Client: My target is large ribosomal subunit protein uL5 from Planctomycetota. The site spans helices and loops, including the C-terminal tail.

Target: MEKTTKPRLRKIYDEQVRSRLKNDFNLGNVMQIPRLKKITVNMGLGVEAKDKRHLAAHTDELSKITSQKPMLQHARKSAATFKLRQGDPVGLKVTLRGERMWYFLDKLVNVAIPRIRDFNGIKPGFDRRGNFTFGLTDQTIFPEVKIDKVTRQQGMDVCLTISGGSDDLSRAMLEGLGFPLKRKAQAKGKA

Starting nanobody: QVQLQESGGGLVQAGSSLRLACAATGSIDSIFVMGWYRQAPGKQRGMVAIIVIIGGAEYADSVKGRFTISRDNAKNTVYLQMNSLKPEDTATYYCHANVRPRDDESGEWYPYWGQGTQVTVSS

This is the structural model for those sequences.
């Protein structure tokens, strides 16, 4: 009886990355080993969310990118600068868990990021609790998005929620999974 | 410094095969992607095949099934096996890699390019 195989990056995590982290950071408890809990993808559309054609187009794009239907997000407060009122549609959000999370991560690292023009590394956006956020400026780096059908460039924020991690542990985990992070800048004379 | 050293290329008849090689040398901390781009006279440089070191390979539609990219991680080398060559494959082929150099304090990744090697396919 054939069963569904593990996502490739989950296999690498289970077989290689976990033990390396335990050894390198001298972790005594398996619960101290960082784990990827979820990936949240957010398209902040702002006023473009009010245009039903643009909203529908970006909903379709994000659905194809993540293989999951996005949730419409609404403004919590009015923002005069952006001419938004409380309750207005403002963005799209997808939360990925389990195998879809791992398949998305694999596509992100191995298909989309290599397509980024003028790529110089992903700048770390750690939140001091080991969670990591970074931005993508162009949805067309994903192959599911057909360039000839795109009417406007739309970026997204990708947040990786990592339990059990510190910023250093989470960095080491992501580098072990092939994430092309910029190396930490060295301190200037330890000022 | 990091350098890409290409070998291979040449003049062949249609239907023939060639194998290109590209070795990355120098002070290398990490390699993210290596691959091949090509540029014919009067055209833009385009991706032919890339391989992400921890992941897999990606190919341009025009070469799928005919070209195969492979790697030797111990030598930081990638190979492009080009089978069933067509006159339309005539171009200068450039090796490309995205590398984080060990001796660079910024910790940034940089694109590197080879000098290019000519592949000419005659009818």
């Amino acid at each position: 009886m054939e069963k569904t195989t593990k996502p490739r990056l989950r296999k690498i995590y289970d077989e290689q990355v976990r033990s390396r982290l335990k050894n390198d950071f001298n972790l005594g408890n398996v619960m101290q080993i960082p784990r990827l809990k979820k990936i949240t993808v957010n398209m902040g559309l702002g006023v473009e969310a009010k245009d039903k054609r643009h909203l529908a187009a970006h909903t379709d794009e994000l659905s194809k990118i993540t293989s999951q239907k996005p949730m419409l997000q609404h403004a919590r407060k009015s923002a005069a600068t952006f001419k938004l009122r409380q309750g207005d549609p403002v963005g799209l959000k997808v939360t990925l868990r389990g195998e879809r999370m791992w398949y998305f991560l694999d596509k992100l690292v191995n298909v989309a990021i290599p397509r980024i023009r003028d790529f110089n590394g992903i700048k770390p956006g750690f939140d001091r609790r080991g969670n990591f956020t970074f931005g993508l400026t162009d949805q067309t780096i994903f192959p599911e998005v057909k360039i000839d059908k795109v009417t406007r460039q739309q970026g997204m924020d990708v947040c990786l929620t990592i339990s059990g991690g510190s910023d250093d542990l989470s960095r080491a985990m992501l580098e072990g999974l092939g994430f092309p992070l910029k190396r930490k800048a060295q301190a200037k004379g330890k000022a | 410094q990091v350098q890409l050293q290409e070998s291979g290329g040449g003049l062949v008849q249609a239907g023939s095969s060639l194998r290109l090689a590209c070795a990355a040398t120098g002070s290398i901390d990490s390699i993210f992607v290596m691959g091949w781009y090509r540029q014919a006279p009067g055209k833009q440089r385009g991706m032919v095949a890339i391989i992400v070191i921890i992941g897999g390979a990606e190919y341009a539609d025009s070469v799928k099934g005919r070209f195969t990219i492979s790697r030797d991680n111990a030598k930081n080398t990638v190979y492009l096996q080009m089978n069933s060559l067509k006159p339309e494959d005539t171009a200068t082929y450039y090796c490309h890699a995205n590398v984080r150099p060990r001796d660079d304090e910024s910790g940034e990744w940089y694109p590197y390019w080879g000098q290019g090697t000519q592949v000419t396919v005659s009818s």

Consultant: All structures and binding effects here are computed predictions, not laboratory measurements. Numbering runs sequentially along each chain, without an antibody scheme.

Client: The first round puts arginine in place of Ile53 in CDR2 and tyrosine in place of Trp109 in CDR3. Ile53 has no steady partner; Trp109 lies against target Asn120, Gly121, Pro180 and Leu181. Any binding benefit?

Consultant: Yes, a large predicted benefit, making this the current lead. Arg53 hydrogen-bonds to the target's Glu175 backbone, while Tyr109 keeps the old contacts except Leu181. The added bond may help, but neither replacement is isolated.

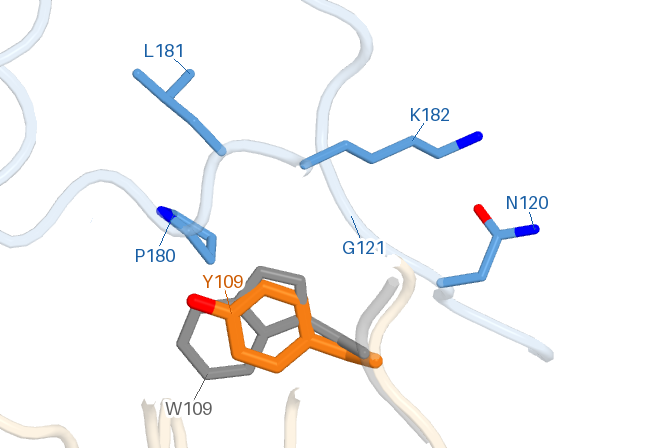
Tyrosine (orange) in place of Trp109 (gray), with target Asn120, Gly121 and Pro180 (blue). These views use one predicted model apiece and draw its polar contacts as dashes; some don't hold up in repeat predictions, and the text doesn't count them.

Client: Ile54 touches target Leu9, Ile12, Asn110 and Leu177; Glu58 has no steady partner; Arg100 pairs with target Glu175 and bonds to Leu181's backbone. With valine in place of Ile54 and glutamine in place of both Glu58 and Arg100, would binding strengthen?

Consultant: Yes, it is predicted to, and all three carry forward. Val54 keeps Leu9 and Ile12, and Gln58 grazes the target. Gln100 loses the salt bridge but keeps the backbone bond, and may help by removing a positive charge near target Arg183.

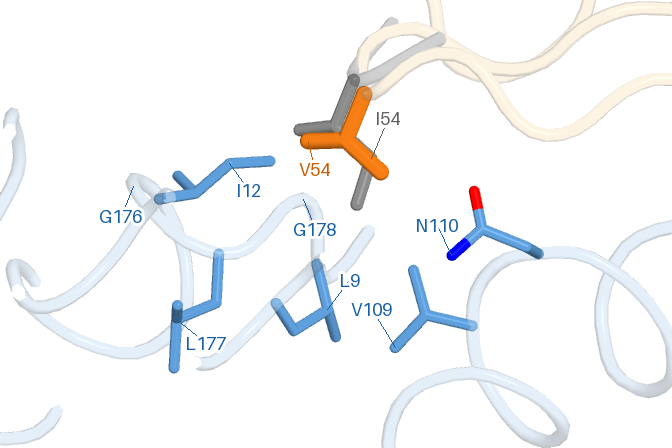
Valine in place of Ile54, with target Leu9, Ile12 and Leu177.

Client: I'm thinking about alanine in place of Arg102 and leucine in place of Gly107. Both old backbones hydrogen-bond to target Arg183. Worth it?

Consultant: Probably not; predicted binding falls sharply. No reliable pose emerges to explain it, though CDR3 may need glycine's flexibility to pair with the tail.

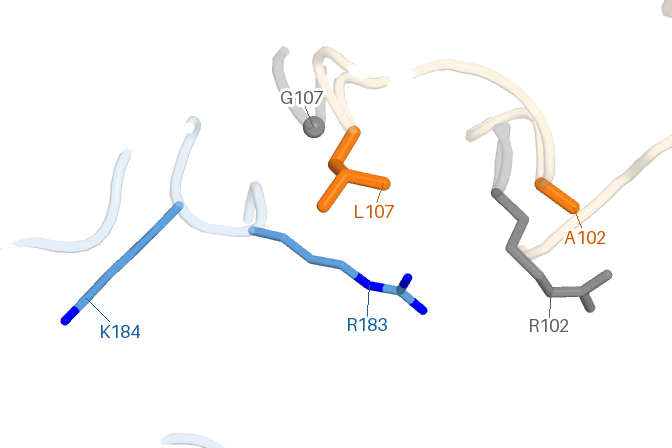
Leucine in place of Gly107 and alanine in place of Arg102, with target Arg183 and Lys184.

Client: Any benefit from phenylalanine in place of Arg102, beside target Arg183, with tryptophan in place of Tyr109, on target Asn120, Gly121 and Pro180?

Consultant: None; it's a large predicted liability. Phe102 only brushes Arg183. Trp109 keeps the packing but loses backbone pairing with Asn120, and CDR2 loses hydrogen bonds. The bulkier rings may seat the binder differently.

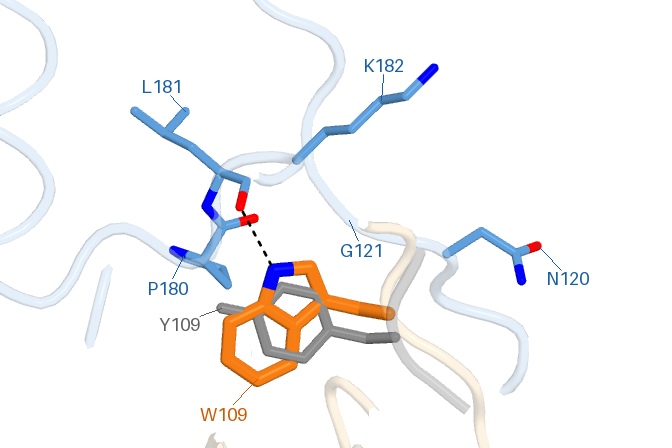
Tryptophan in place of Tyr109, with target Asn120, Pro180 and Leu181.

Client: Gly55 skims target Arg8 and Asn110, and Gly107 pairs with target Arg183. Would tyrosine in place of Gly55 and lysine in place of Gly107 strengthen binding?

Consultant: No, it is expected to weaken greatly, with no dependable pose. Both variants replacing Gly107 fare badly, which suggests it matters without proving it.

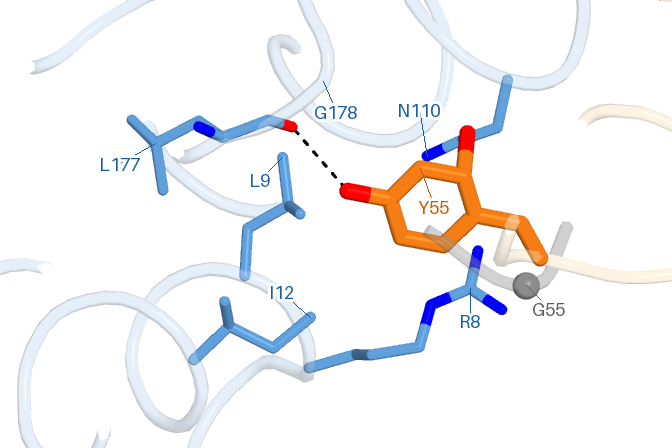
Tyrosine in place of Gly55, with target Arg8 and Asn110.

Client: Gly56's backbone bonds to target Asn110, and Gln58 lightly touches that region. Are glutamate in place of Gly56 and phenylalanine in place of Gln58 worth it?

Consultant: Probably not; binding is predicted to fall. Both reach target Val111, and Glu56 forms a salt bridge with target Arg8. Lost contacts with target Glu175, Leu9 and Arg183 may outweigh that.

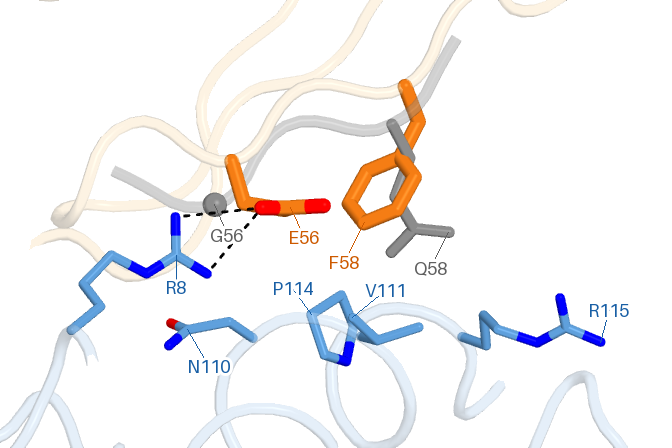
Glutamate in place of Gly56 and phenylalanine in place of Gln58, with target Arg8 and Val111.

Client: Any benefit from histidine in place of Gly56, at target Asn110, plus lysine in place of Ser106, which grazes target Arg183?

Consultant: None; the predicted loss is large. His56 rests against target Arg8, Asn110 and Val111, while Lys106 stays peripheral. The Asn110 hydrogen bond and the Glu175 and Leu9 contacts go again, so a side chain here may displace CDR2.

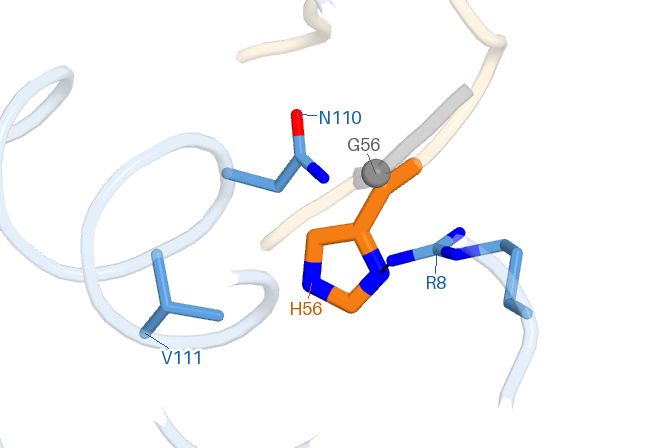
Histidine in place of Gly56, with target Arg8, Asn110 and Val111.

Client: Val52 sits on target Asn110 and Pro114, and Gln100 bonds to target Leu181. Would glutamine in place of Val52 and aspartate in place of Gln100 strengthen binding?

Consultant: No, modelled binding weakens greatly. The binder shifts, with Gln52 meeting target Gly155 and Asp100 bonding to target Asn42. The extra length or new charge may not suit the original site.

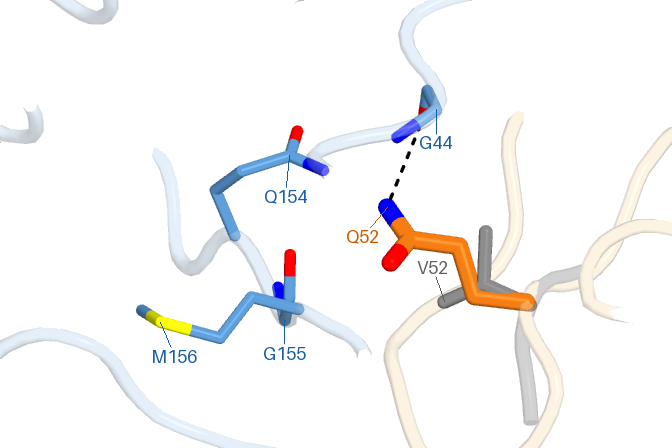
Glutamine in place of Val52, designs superimposed, with target Gln154, Gly155 and Met156.

Client: Val54 contacts target Leu9 and Ile12, and Arg102 bonds to target Arg183. Are aspartate in place of Val54 and proline in place of Arg102 worthwhile?

Consultant: Probably not; a steep fall is predicted, without a trustworthy pose. Charge against a hydrophobic patch could be costly, as could proline's constraint on CDR3.

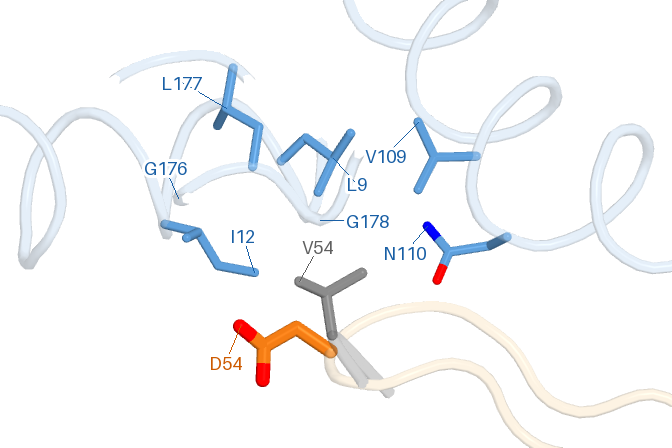
Aspartate in place of Val54, overlaid on the current lead's pose, with target Leu9 and Ile12.

Client: This round puts tryptophan in place of Val54, threonine in place of Gly56 and glutamate in place of Ser106. The old residues meet that hydrophobic patch, target Asn110 and, faintly, target Arg183, respectively. Any benefit?

Consultant: None; it's a predicted liability. Trp54 reaches target Ile12 and Leu177, Thr56 bonds to target Arg8, and Glu106 hardly engages. Binder Arg53 now sits near target Arg20, where repulsion may offset the new contacts.

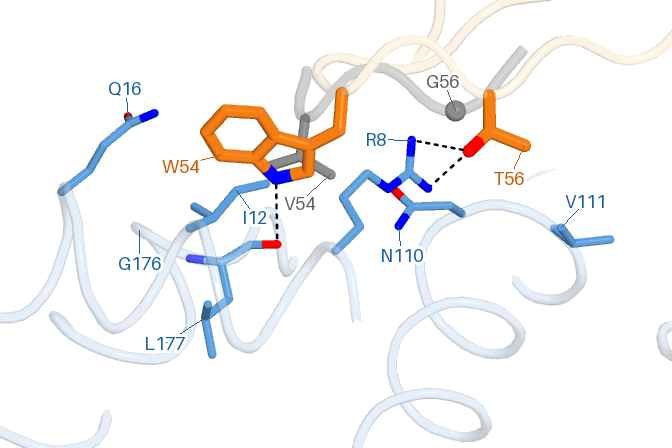
Tryptophan in place of Val54 and threonine in place of Gly56, with target Arg8, Ile12 and Leu177.

Client: Val52 touches target Asn110 and Pro114, while Arg53 and Pro101 bond to target Glu175 and Arg183. Would glutamate in place of Val52, lysine in place of Arg53 and valine in place of Pro101 strengthen binding?

Consultant: No, it is predicted to weaken. Val101 keeps the backbone bond, but Glu52 and Lys53 settle against target Gly178. Giving up Pro114 and Glu175 may be the cost.

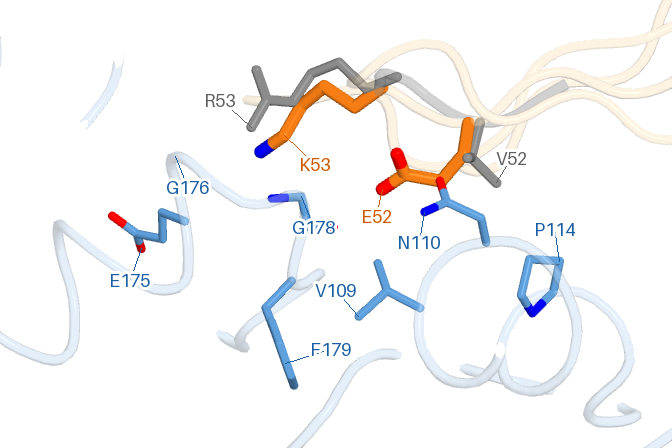
Glutamate in place of Val52 and lysine in place of Arg53, with target Asn110, Glu175 and Gly178.

Client: Phe32 in CDR1 nestles among target Ile113, Pro114, Phe119 and Pro180; Ser106 skims target Arg183. Are isoleucine in place of Phe32 and histidine in place of Ser106 worth it?

Consultant: Probably not; computed binding drops sharply, and the pose is uncertain. Isoleucine may fill this hydrophobic hollow less well than a flat ring.

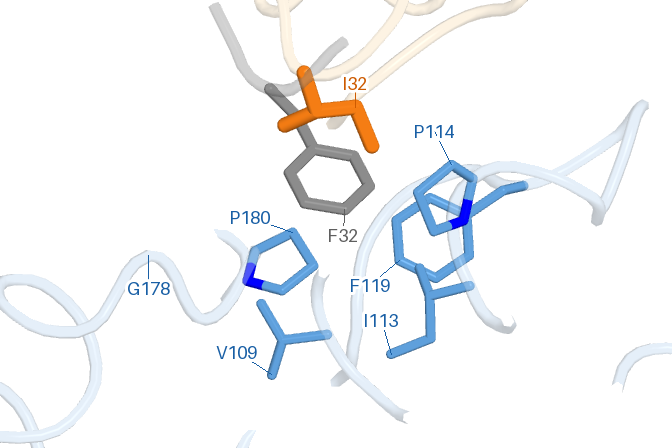
Isoleucine in place of Phe32, with target Ile113, Pro114, Phe119 and Pro180.

Client: Any benefit from isoleucine in place of Phe32, in that hollow, alongside histidine in place of Tyr109, which covers target Asn120, Gly121 and Pro180?

Consultant: None; it's another large predicted loss with no credible pose. Losing Phe32 is the shared suspect, though it never changes alone.

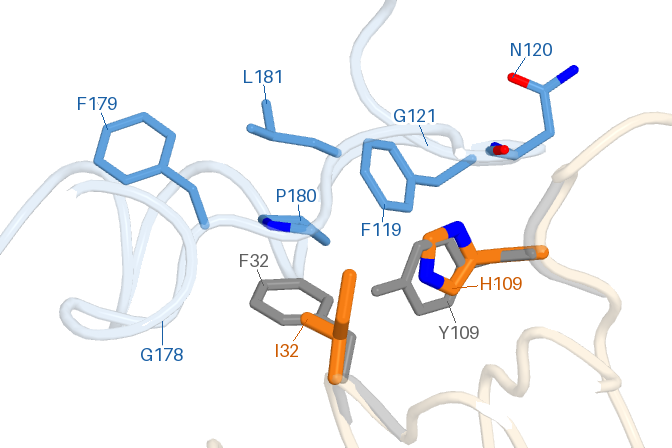
Histidine in place of Tyr109 and isoleucine in place of Phe32, overlaid on the current lead's pose, with target Phe119 and Pro180.

Client: Val33 has no steady contact, and Val52 touches target Asn110 and Pro114. Would leucine in place of Val33 and threonine in place of Val52 strengthen binding?

Consultant: Yes, predicted binding strengthens, and this becomes the current lead. The longer Leu33 reaches Pro114, while Thr52 keeps valine's size and adds a hydrogen bond to Asn110. Together they apparently outweigh the backbone bonds lost by binder Gly56 and Arg102.

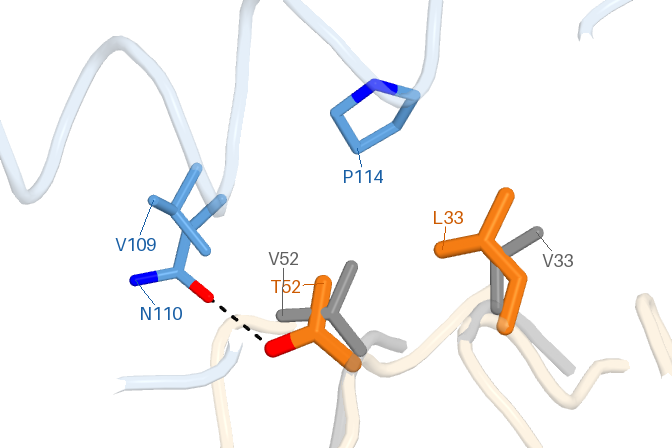
Threonine in place of Val52 and leucine in place of Val33, with target Asn110 and Pro114.

Client: Asp29 forms a salt bridge with target Arg183, and Tyr109 still covers target Asn120, Gly121 and Pro180. Are glycine in place of Asp29 and histidine in place of Tyr109 worth it?

Consultant: Not for binding; little change is expected, so the current lead stays. His109 keeps tyrosine's contacts and bonds to the target's Leu181 backbone. The lost salt bridge is either dispensable or compensated.

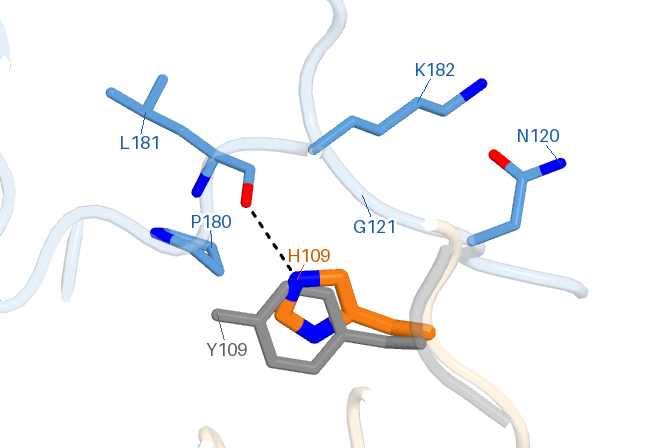
Histidine in place of Tyr109, with target Asn120, Pro180 and Leu181.

Client: Arg102 now only brushes target Arg183; Glu108 touches target Asn120 and pairs with Lys182. Any benefit from alanine in place of Arg102 and aspartate in place of Glu108?

Consultant: No predicted benefit or harm, so neither is kept. Asp108 preserves the salt bridge and Ala102 remains marginal, suggesting that arginine's side chain adds little here.

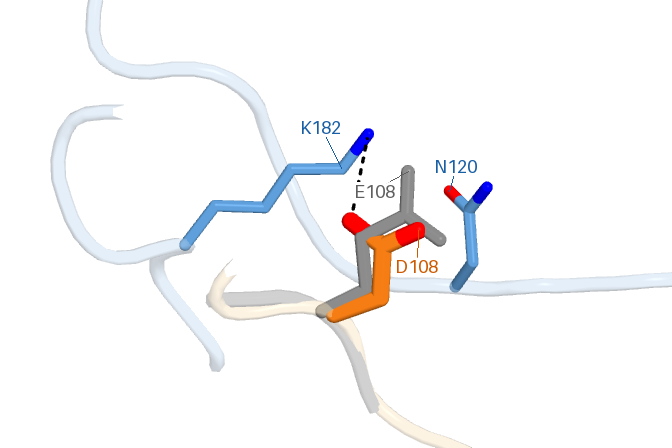
Aspartate in place of Glu108, with target Asn120 and Lys182.

Client: Which design comes out best?

Consultant: The one carrying Leu33, Thr52, Arg53, Val54, Gln58, Gln100 and Tyr109. Its predicted binding is far better than the start's, with a confidently modelled interface.

Final nanobody: QVQLQESGGGLVQAGSSLRLACAATGSIDSIFLMGWYRQAPGKQRGMVAIITRVGGAQYADSVKGRFTISRDNAKNTVYLQMNSLKPEDTATYYCHANVQPRDDESGEYYPYWGQGTQVTVSS

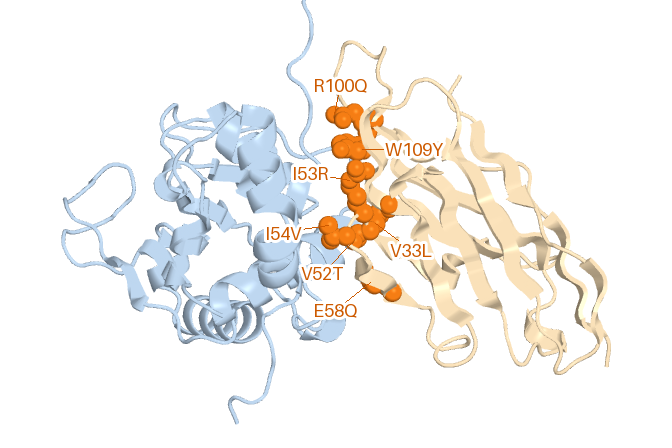
The final complex, with the target pale blue, the binder pale orange and changed side chains as orange spheres.

Client: What does this target want from a binder?

Consultant: The predictions favor aromatic Phe32 in the target's hydrophobic hollow, with Leu33 on target Pro114. In CDR2 they favor small, hydrogen-bonding Thr52 at target Asn110, compact hydrophobic Val54 against target Leu9 and Ile12, and glycines at 55 and 56. CDR3 holds the tail largely through backbone bonds, with neutral Gln100, flexible Gly107, an acid at 108 facing target Lys182, and a modest ring at 109 against target Asn120 and Pro180.

They discourage losing the ring at 32, long polar residues at 52, charge or great bulk at 54, and replacing those glycines. Because replacements always come in groups, each preference remains an inference.